# Shaping a nanobody against UPF0235 protein A2945_00530

The target is the bacterial UPF0235 protein A2945_00530, or possibly one domain of it.

Target sequence: MKIFVRVKPNAKEERVEKIDPPQGRAGEPHFKVSVKEPPTEGRANWAVERIIGKHFGVPPSRVRIVSGRASREKIVEIM

Starting nanobody sequence: QVQLVESGGGMVQPGGSLRLSCAASGFTSDYSISSWVRRAPGKGPEWVSDIMTIGNYTWYADSVKGRFTISRDNAKNTLYLQMNSLKPEDTALYYCARIEYDDYGRSRHWGQGTQVTVSS

Predicted starting complex, target first:
Amino acid sequence: MKIFVRVKPNAKEERVEKIDPPQGRAGEPHFKVSVKEPPTEGRANWAVERIIGKHFGVPPSRVRIVSGRASREKIVEIM
Amino acid sequence: QVQLVESGGGMVQPGGSLRLSCAASGFTSDYSISSWVRRAPGKGPEWVSDIMTIGNYTWYADSVKGRFTISRDNAKNTLYLQMNSLKPEDTALYYCARIEYDDYGRSRHWGQGTQVTVSS
Repeated sequence: MKIFVRVKPNAKEERVEKIDPPQGRAGEPHFKVSVKEPPTEGRANWAVERIIGKHFGVPPSRVRIVSGRASREKIVEIM
Repeated sequence: QVQLVESGGGMVQPGGSLRLSCAASGFTSDYSISSWVRRAPGKGPEWVSDIMTIGNYTWYADSVKGRFTISRDNAKNTLYLQMNSLKPEDTALYYCARIEYDDYGRSRHWGQGTQVTVSS
């Protein structure tokens, strides 16, 4: 399963929120993901995989950012 | 050069306990996901547990919840699996795995495995 994720780093609270897809991306579920970690690639990405795993009830080792690792707009695969 | 080395496997009676260790070397990131995965004879891999290196975030397969505890010693760069109340169905080759994060993506690394045999 693939989802689109827009990341908000340095947030006061961790949050996963389903959002409407932007025009032209209607096929994939879209989420806004707030993480407390800074926007350095390794820290925010580690946190995104953790919180998406928690939201979907899967271990973080089965969550993978497959596109946009250096971007706030990411494609995430849940295996 | 990265390396994961498991140890602590062996034979144990049902109801017994073992502690597995996984010594890590050559890894440079504090941001990782460490895992235990097992493969029983004639079966595919089964995920057992995850731990993240920062924070106290742990996950367990339903089949091991309440019996197994994953932990880390950050000073020794060593991952552990405490296995209590062992059952014959826990018999498997146990692998540790580690996901590292870098500039270009993430990479998964595996150890060689350590055998756990639970039988009377």

The site on the target includes a helix bearing W46, E49, R50 and K54, the loop before it, and the stretch from V58 to A70. Both chains are numbered sequentially, without an antibody numbering scheme. All structures and effects here come from a predictive model, and real binding may differ. Each trial is built on and compared with the best design so far, called the template.

## CDR1 and CDR2 around target W46

Trial 1 makes T53S in CDR2, which is predicted to strengthen binding greatly. The starting nanobody has no reliable placement on the target, whereas this one docks with its S53 just brushing target W46. So slight a contact does not explain the gain, though losing threonine's methyl group may let the loop settle differently. This design becomes the template.

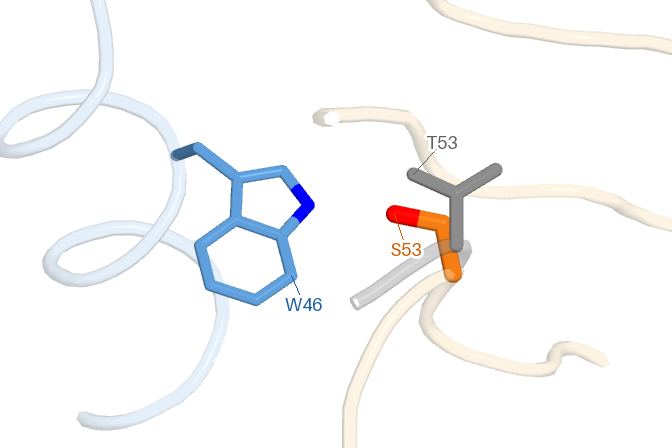
T53S beside target W46, with the old side chain in gray, the new one in orange and target residues in blue. Dashes in these pictures mark polar contacts in a single prediction; the discussion ignores those that don't recur across predictions.

In trial 2, W59F leaves predicted binding about the same. The binder's tryptophan lies against target R50, P59 and P60, while the smaller phenylalanine reaches only P60. An aromatic ring on that proline may be enough here. The template keeps W59.

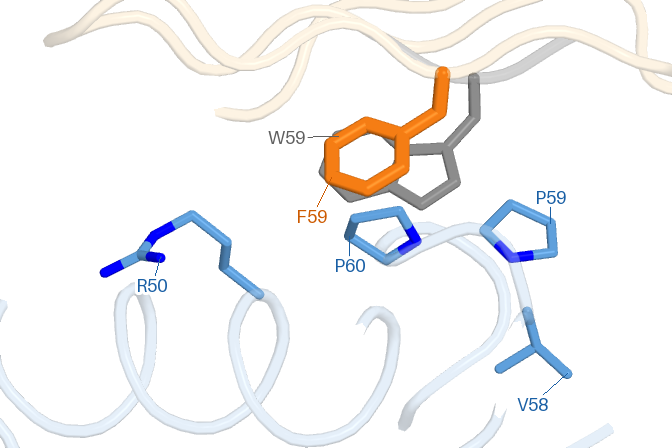
W59F with target R50, P59 and P60.

Trial 3 combines S32V, S34T, I54L and R108E, and is predicted to weaken binding sharply. In the template, S32 makes a backbone hydrogen bond to target W46, I54 rests on the same residue, and R108 hydrogen-bonds to the backbone of target S61. Binder S34 has no steady contact. The variant cannot be placed reliably, and no single mutation can be blamed.

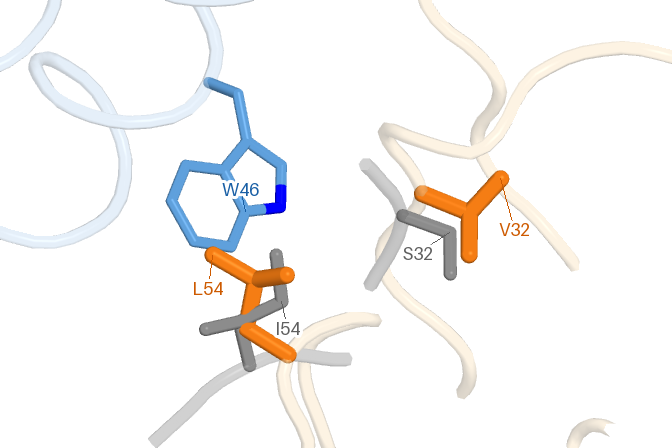
I54L and S32V around target W46.

## CDR3 beside target R69

Trial 4, G105S, makes little difference to predicted binding. Either residue only grazes target R69. Binder D102 gains a backbone-to-backbone hydrogen bond with target G42, and binder Y104 meets target A70, but these additions bring no clear benefit, so G105 stays.

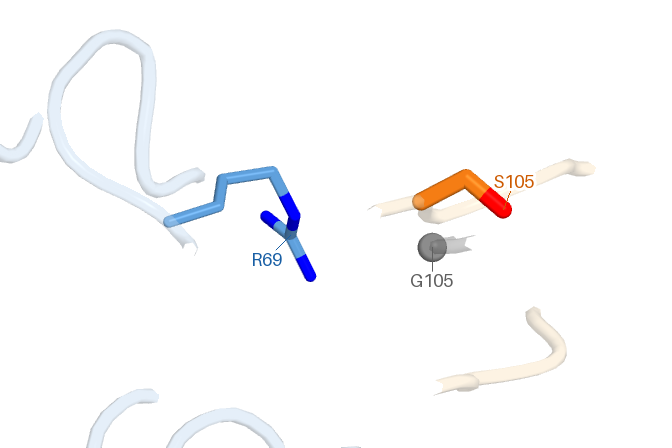
G105S next to target R69.

## Between the target's helix and its P59–S61 loop

Trial 5 introduces M52D, which is predicted to weaken binding. Methionine spans target W46, R50 and P60. Aspartate keeps the first two and forms a salt bridge with R50, while binder I33 and Y57 gain contacts with target W46 and K54, respectively. The cost of stripping water from a charge in this partly nonpolar spot may outweigh those gains.

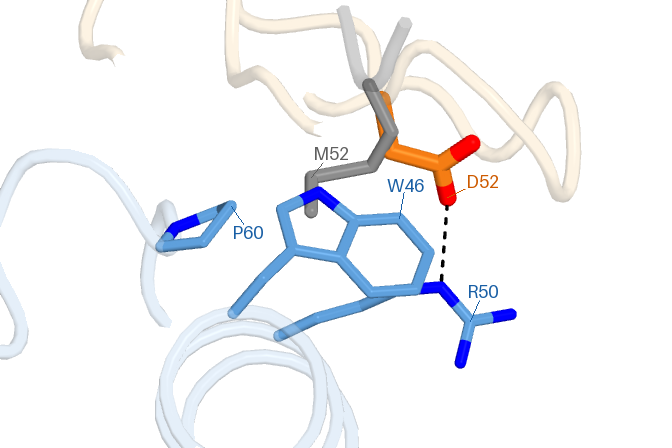
M52D among target W46, R50 and P60.

Together, D50S, M52A, W59F and D103H in trial 6 are predicted to weaken binding greatly. No dependable docking remains. In the template, D50, M52 and W59 all lean on target P60, D50 hydrogen-bonds to target S61, and D103 skims target E41. Shrinking several side chains around one proline may remove too much support.

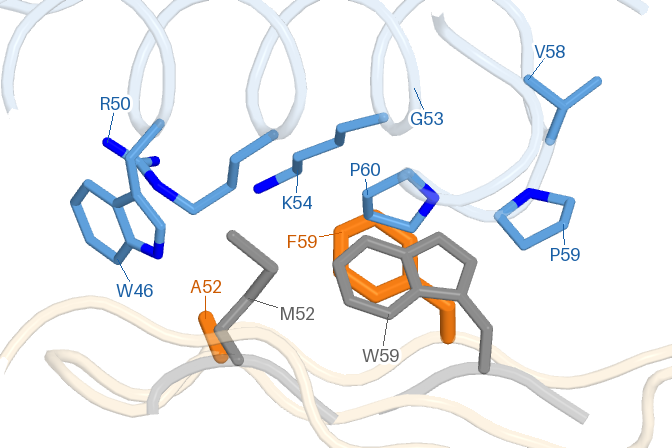
W59F and M52A with target W46, R50, P59 and P60.

Trial 7 tests S32V alone, and it is predicted to weaken binding. The backbone hydrogen bond to target W46 survives, and binder I33 gains contact with target S61, so the contacts do not account for the loss.

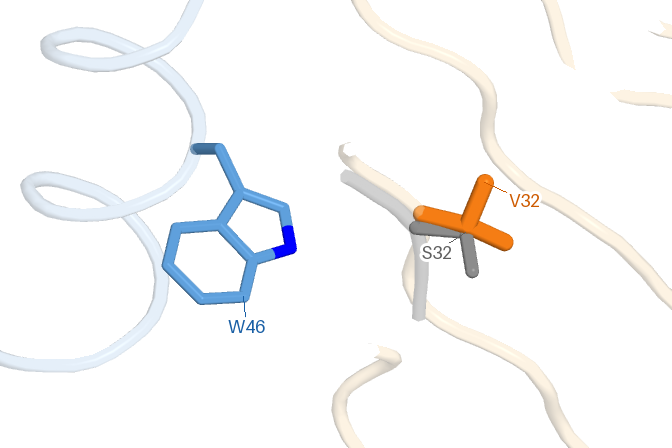
S32V beside target W46.

With S32E, I33A, M52E and I54L, trial 8 is predicted to weaken binding severely. The variant has no trustworthy position on the target. These binder positions previously covered target W46, R50 and P60, so adding charges while trimming a hydrophobic side chain plausibly spoils the fit, though the effects cannot be separated.

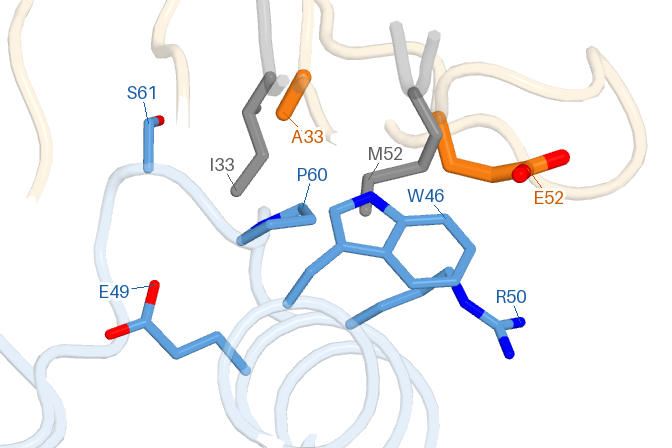
M52E and I33A with target W46, E49, R50, P60 and S61.

S35P, in trial 9, is also predicted to weaken binding greatly. The binder's serine hardly reaches target S61, yet replacing it leaves no reliable complex. Proline restricts the backbone and lacks an amide hydrogen, so it may disturb the structure supporting CDR1.

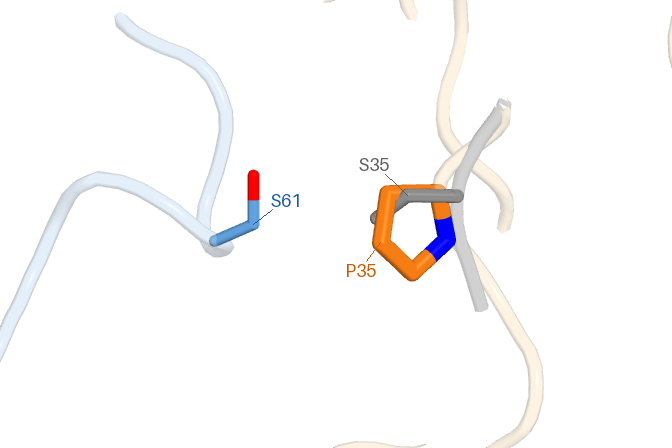
S35P, overlaid on the template's pose, near target S61.

## CDR2 facing target R50 and K54

Trial 10 makes Y57Q, which is predicted to weaken binding. The binder's tyrosine lies against target R50, and glutamine replaces that packing with a hydrogen bond. An uncharged side chain competing with water for this bond may not repay the loss of the ring.

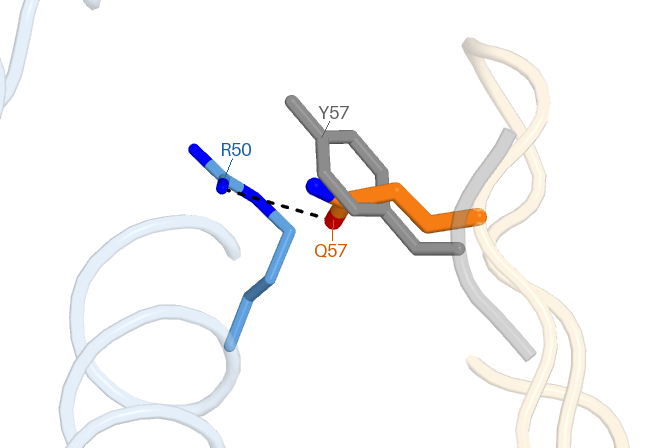
Y57Q beside target R50.

Trial 11 makes Y57D, which is predicted to strengthen binding. In place of the ring's contact with target R50, aspartate forms salt bridges with both R50 and K54 and sits against K54. Binder W59 also settles onto target G53 and K54. The two basic residues lie one helical turn apart, which probably lets a single carboxylate serve both. D57 joins the template.

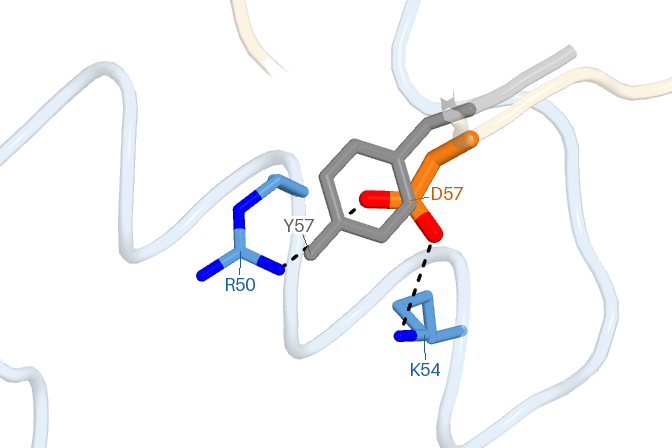
Y57D with target R50 and K54.

## The CDRs across the helix and its flanking loops

Trial 12 brings M52A, I54L, D102S and S107T, a set predicted to strengthen binding. Binder A52 keeps only methionine's contact with target R50, and L54 takes over from isoleucine on target W46. Binder S102 forms a backbone-to-backbone hydrogen bond with target G42, which aspartate only brushed, while position 107 still has no steady contact.

Elsewhere, binder Y31, I33 and D50 gain packing on target E37, W46 and P59, respectively. The surfaces may fit more closely, but no one mutation can take the credit. All four enter the template.

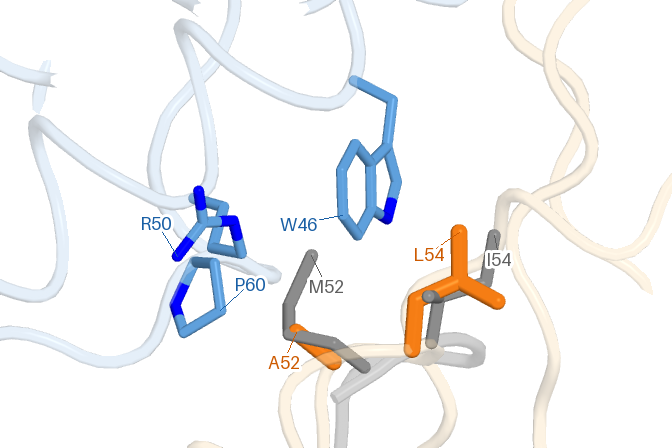
M52A and I54L with target W46, R50 and P60.

In trial 13, R106Y is predicted to weaken binding drastically. The binder's arginine forms a salt bridge with target E49, hydrogen-bonds to the backbone of target V63, and lies along target R64 and R69 despite their like charge. Tyrosine retains only the R69 contact. Binder D103 gains packing on target E41, but binder Y31 and Y104 lose target E37 and A70. Arginine's polar bonds appear to outweigh the nearby repulsion.

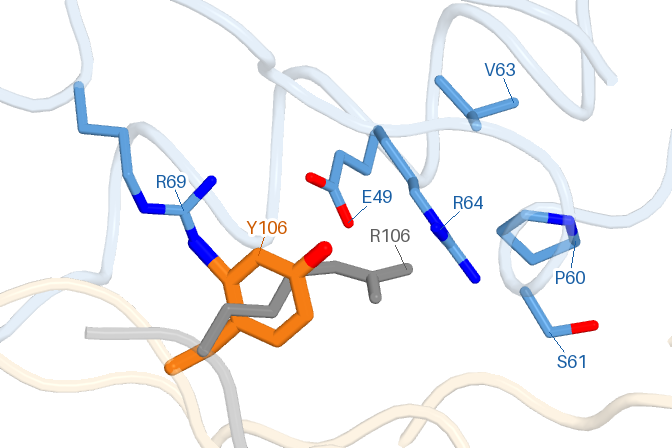
R106Y among target E49, V63, R64 and R69.

Trial 14 joins S32V, D50L, Y101R and D103N, which are predicted to weaken binding greatly. The variant finds no reliable placement. In the template, Y101 lies across target G42, N45, W46 and E49 and hydrogen-bonds to E49, while S32, D50 and D103 bond to target W46, S61 and E41, respectively. Losing the ring or the D50 carboxylate could matter, and S32V was already unfavorable alone.

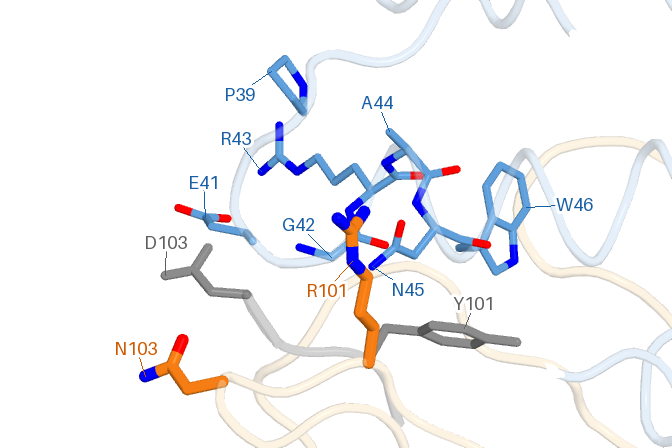
Y101R and D103N, overlaid on the template's pose, with target E41, G42, N45 and W46.

The single mutation of trial 15, D57T, is predicted to weaken binding. Threonine only grazes target R50 and K54, where aspartate made salt bridges. Along with the tyrosine and glutamine results, this suggests that the negative charge is what helps here.

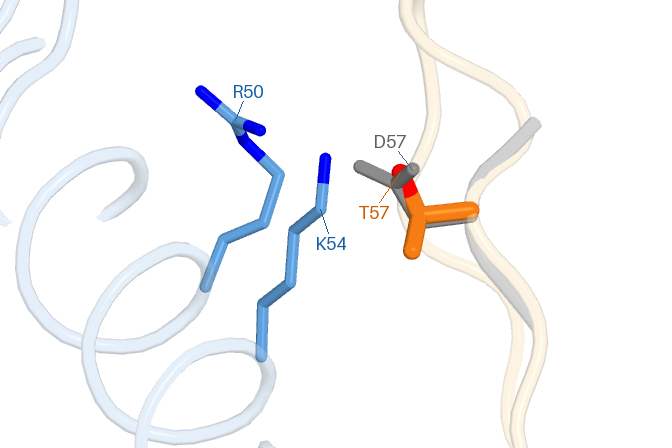
D57T with target R50 and K54.

Trial 16 applies S32I, A52L, G105Y and R108E, and is predicted to weaken binding sharply. Binder I32 keeps the backbone bond to target W46, L52 touches target W46 as well as R50, and Y105 merely skims target R69. Binder E108 loses arginine's bond to target S61.

Binder Y31 also trades packing on target E37 for a hydrogen bond to target R43, while binder I33 and D50 slip off target W46 and P59. Added bulk and the lost bond may both contribute.

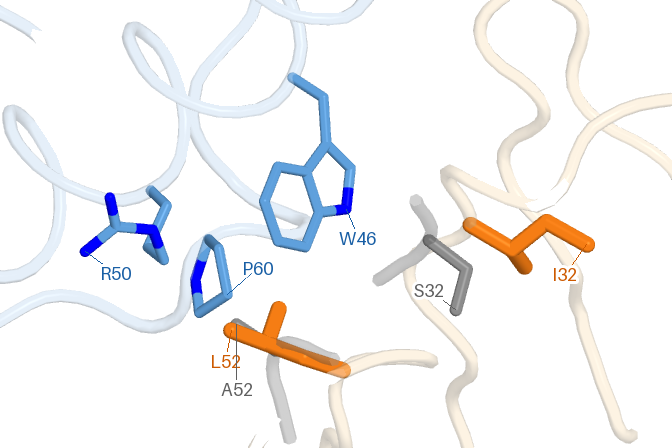
A52L and S32I with target W46, R50 and P60.

Predicted binding is essentially unchanged by G105A in trial 17. Alanine makes a backbone hydrogen bond to target R69, which glycine hardly touched, and binder D103 gains a bond to the backbone of target G42. Binder R106 loses its packing on target R69, perhaps offsetting these gains. The template keeps glycine.

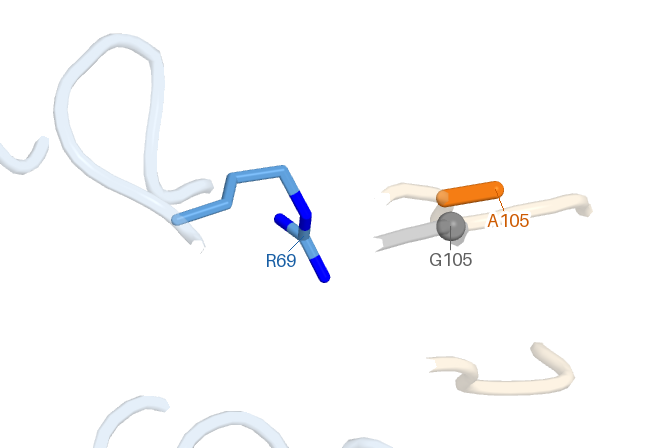
G105A next to target R69.

Trial 18 combines I33T, A52S, D57Y and G105Y, which are predicted to weaken binding severely. No reliable docking is found. The set removes the charge that paired with target R50 and K54, and makes binder position 33 more polar where it met target W46, P60 and S61. These are plausible causes, though the changes at binder positions 52 and 105 may share the blame.

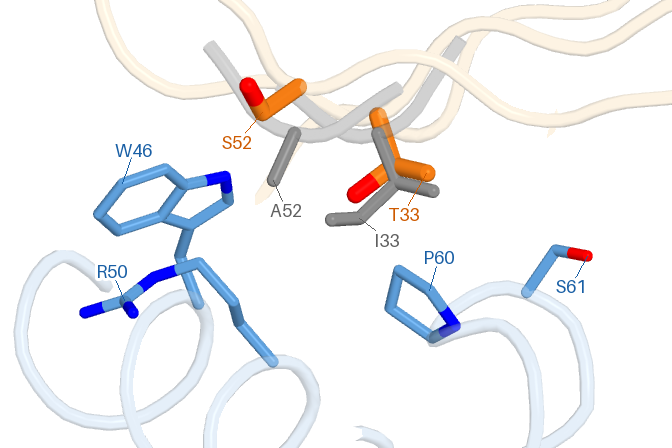
I33T and A52S with target W46, R50, P60 and S61.

## The whole interface

The best design is the template from trial 12, carrying M52A, T53S, I54L, Y57D, D102S and S107T. It is predicted to bind far more strongly than the starting nanobody, with a confidently modelled interface.

Final sequence: QVQLVESGGGMVQPGGSLRLSCAASGFTSDYSISSWVRRAPGKGPEWVSDIASLGNDTWYADSVKGRFTISRDNAKNTLYLQMNSLKPEDTALYYCARIEYSDYGRTRHWGQGTQVTVSS

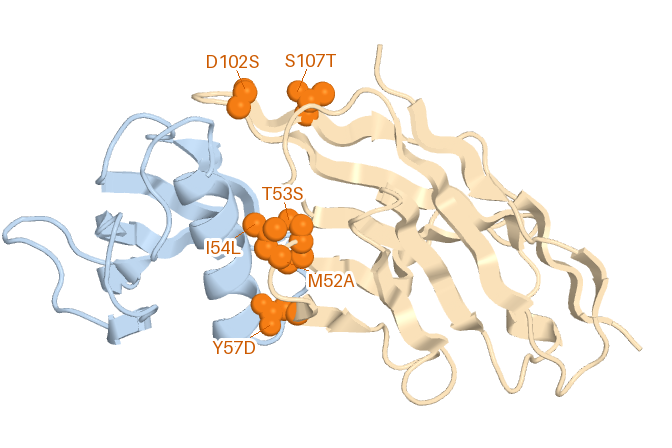
The final complex, with the target in pale blue, the binder in pale orange and side chains that differ from the start as orange spheres.

The predictions favor a binder that matches the charges on the target's helix, with aspartate at binder position 57 for target R50 and K54, and arginine at 106 for target E49. Single mutations support both choices. They also favor serine over threonine at binder position 53 and over valine at 32.

In the modelled complex, binder Y31, I33, L54 and Y101 surround target W46 with aromatic and aliphatic side chains, while binder W47 and W59 cover target P59. Binder D50 and R108 hydrogen-bond to target S61, and binder S102 and D103 to the backbone of target G42 and E41. Most of these roles are not tested singly.

Binder position 59 tolerates phenylalanine in an early template, and 105 accepts alanine or serine. The predictions argue against proline at binder position 35, aspartate at 52, and giving up the charge at 57 or 106.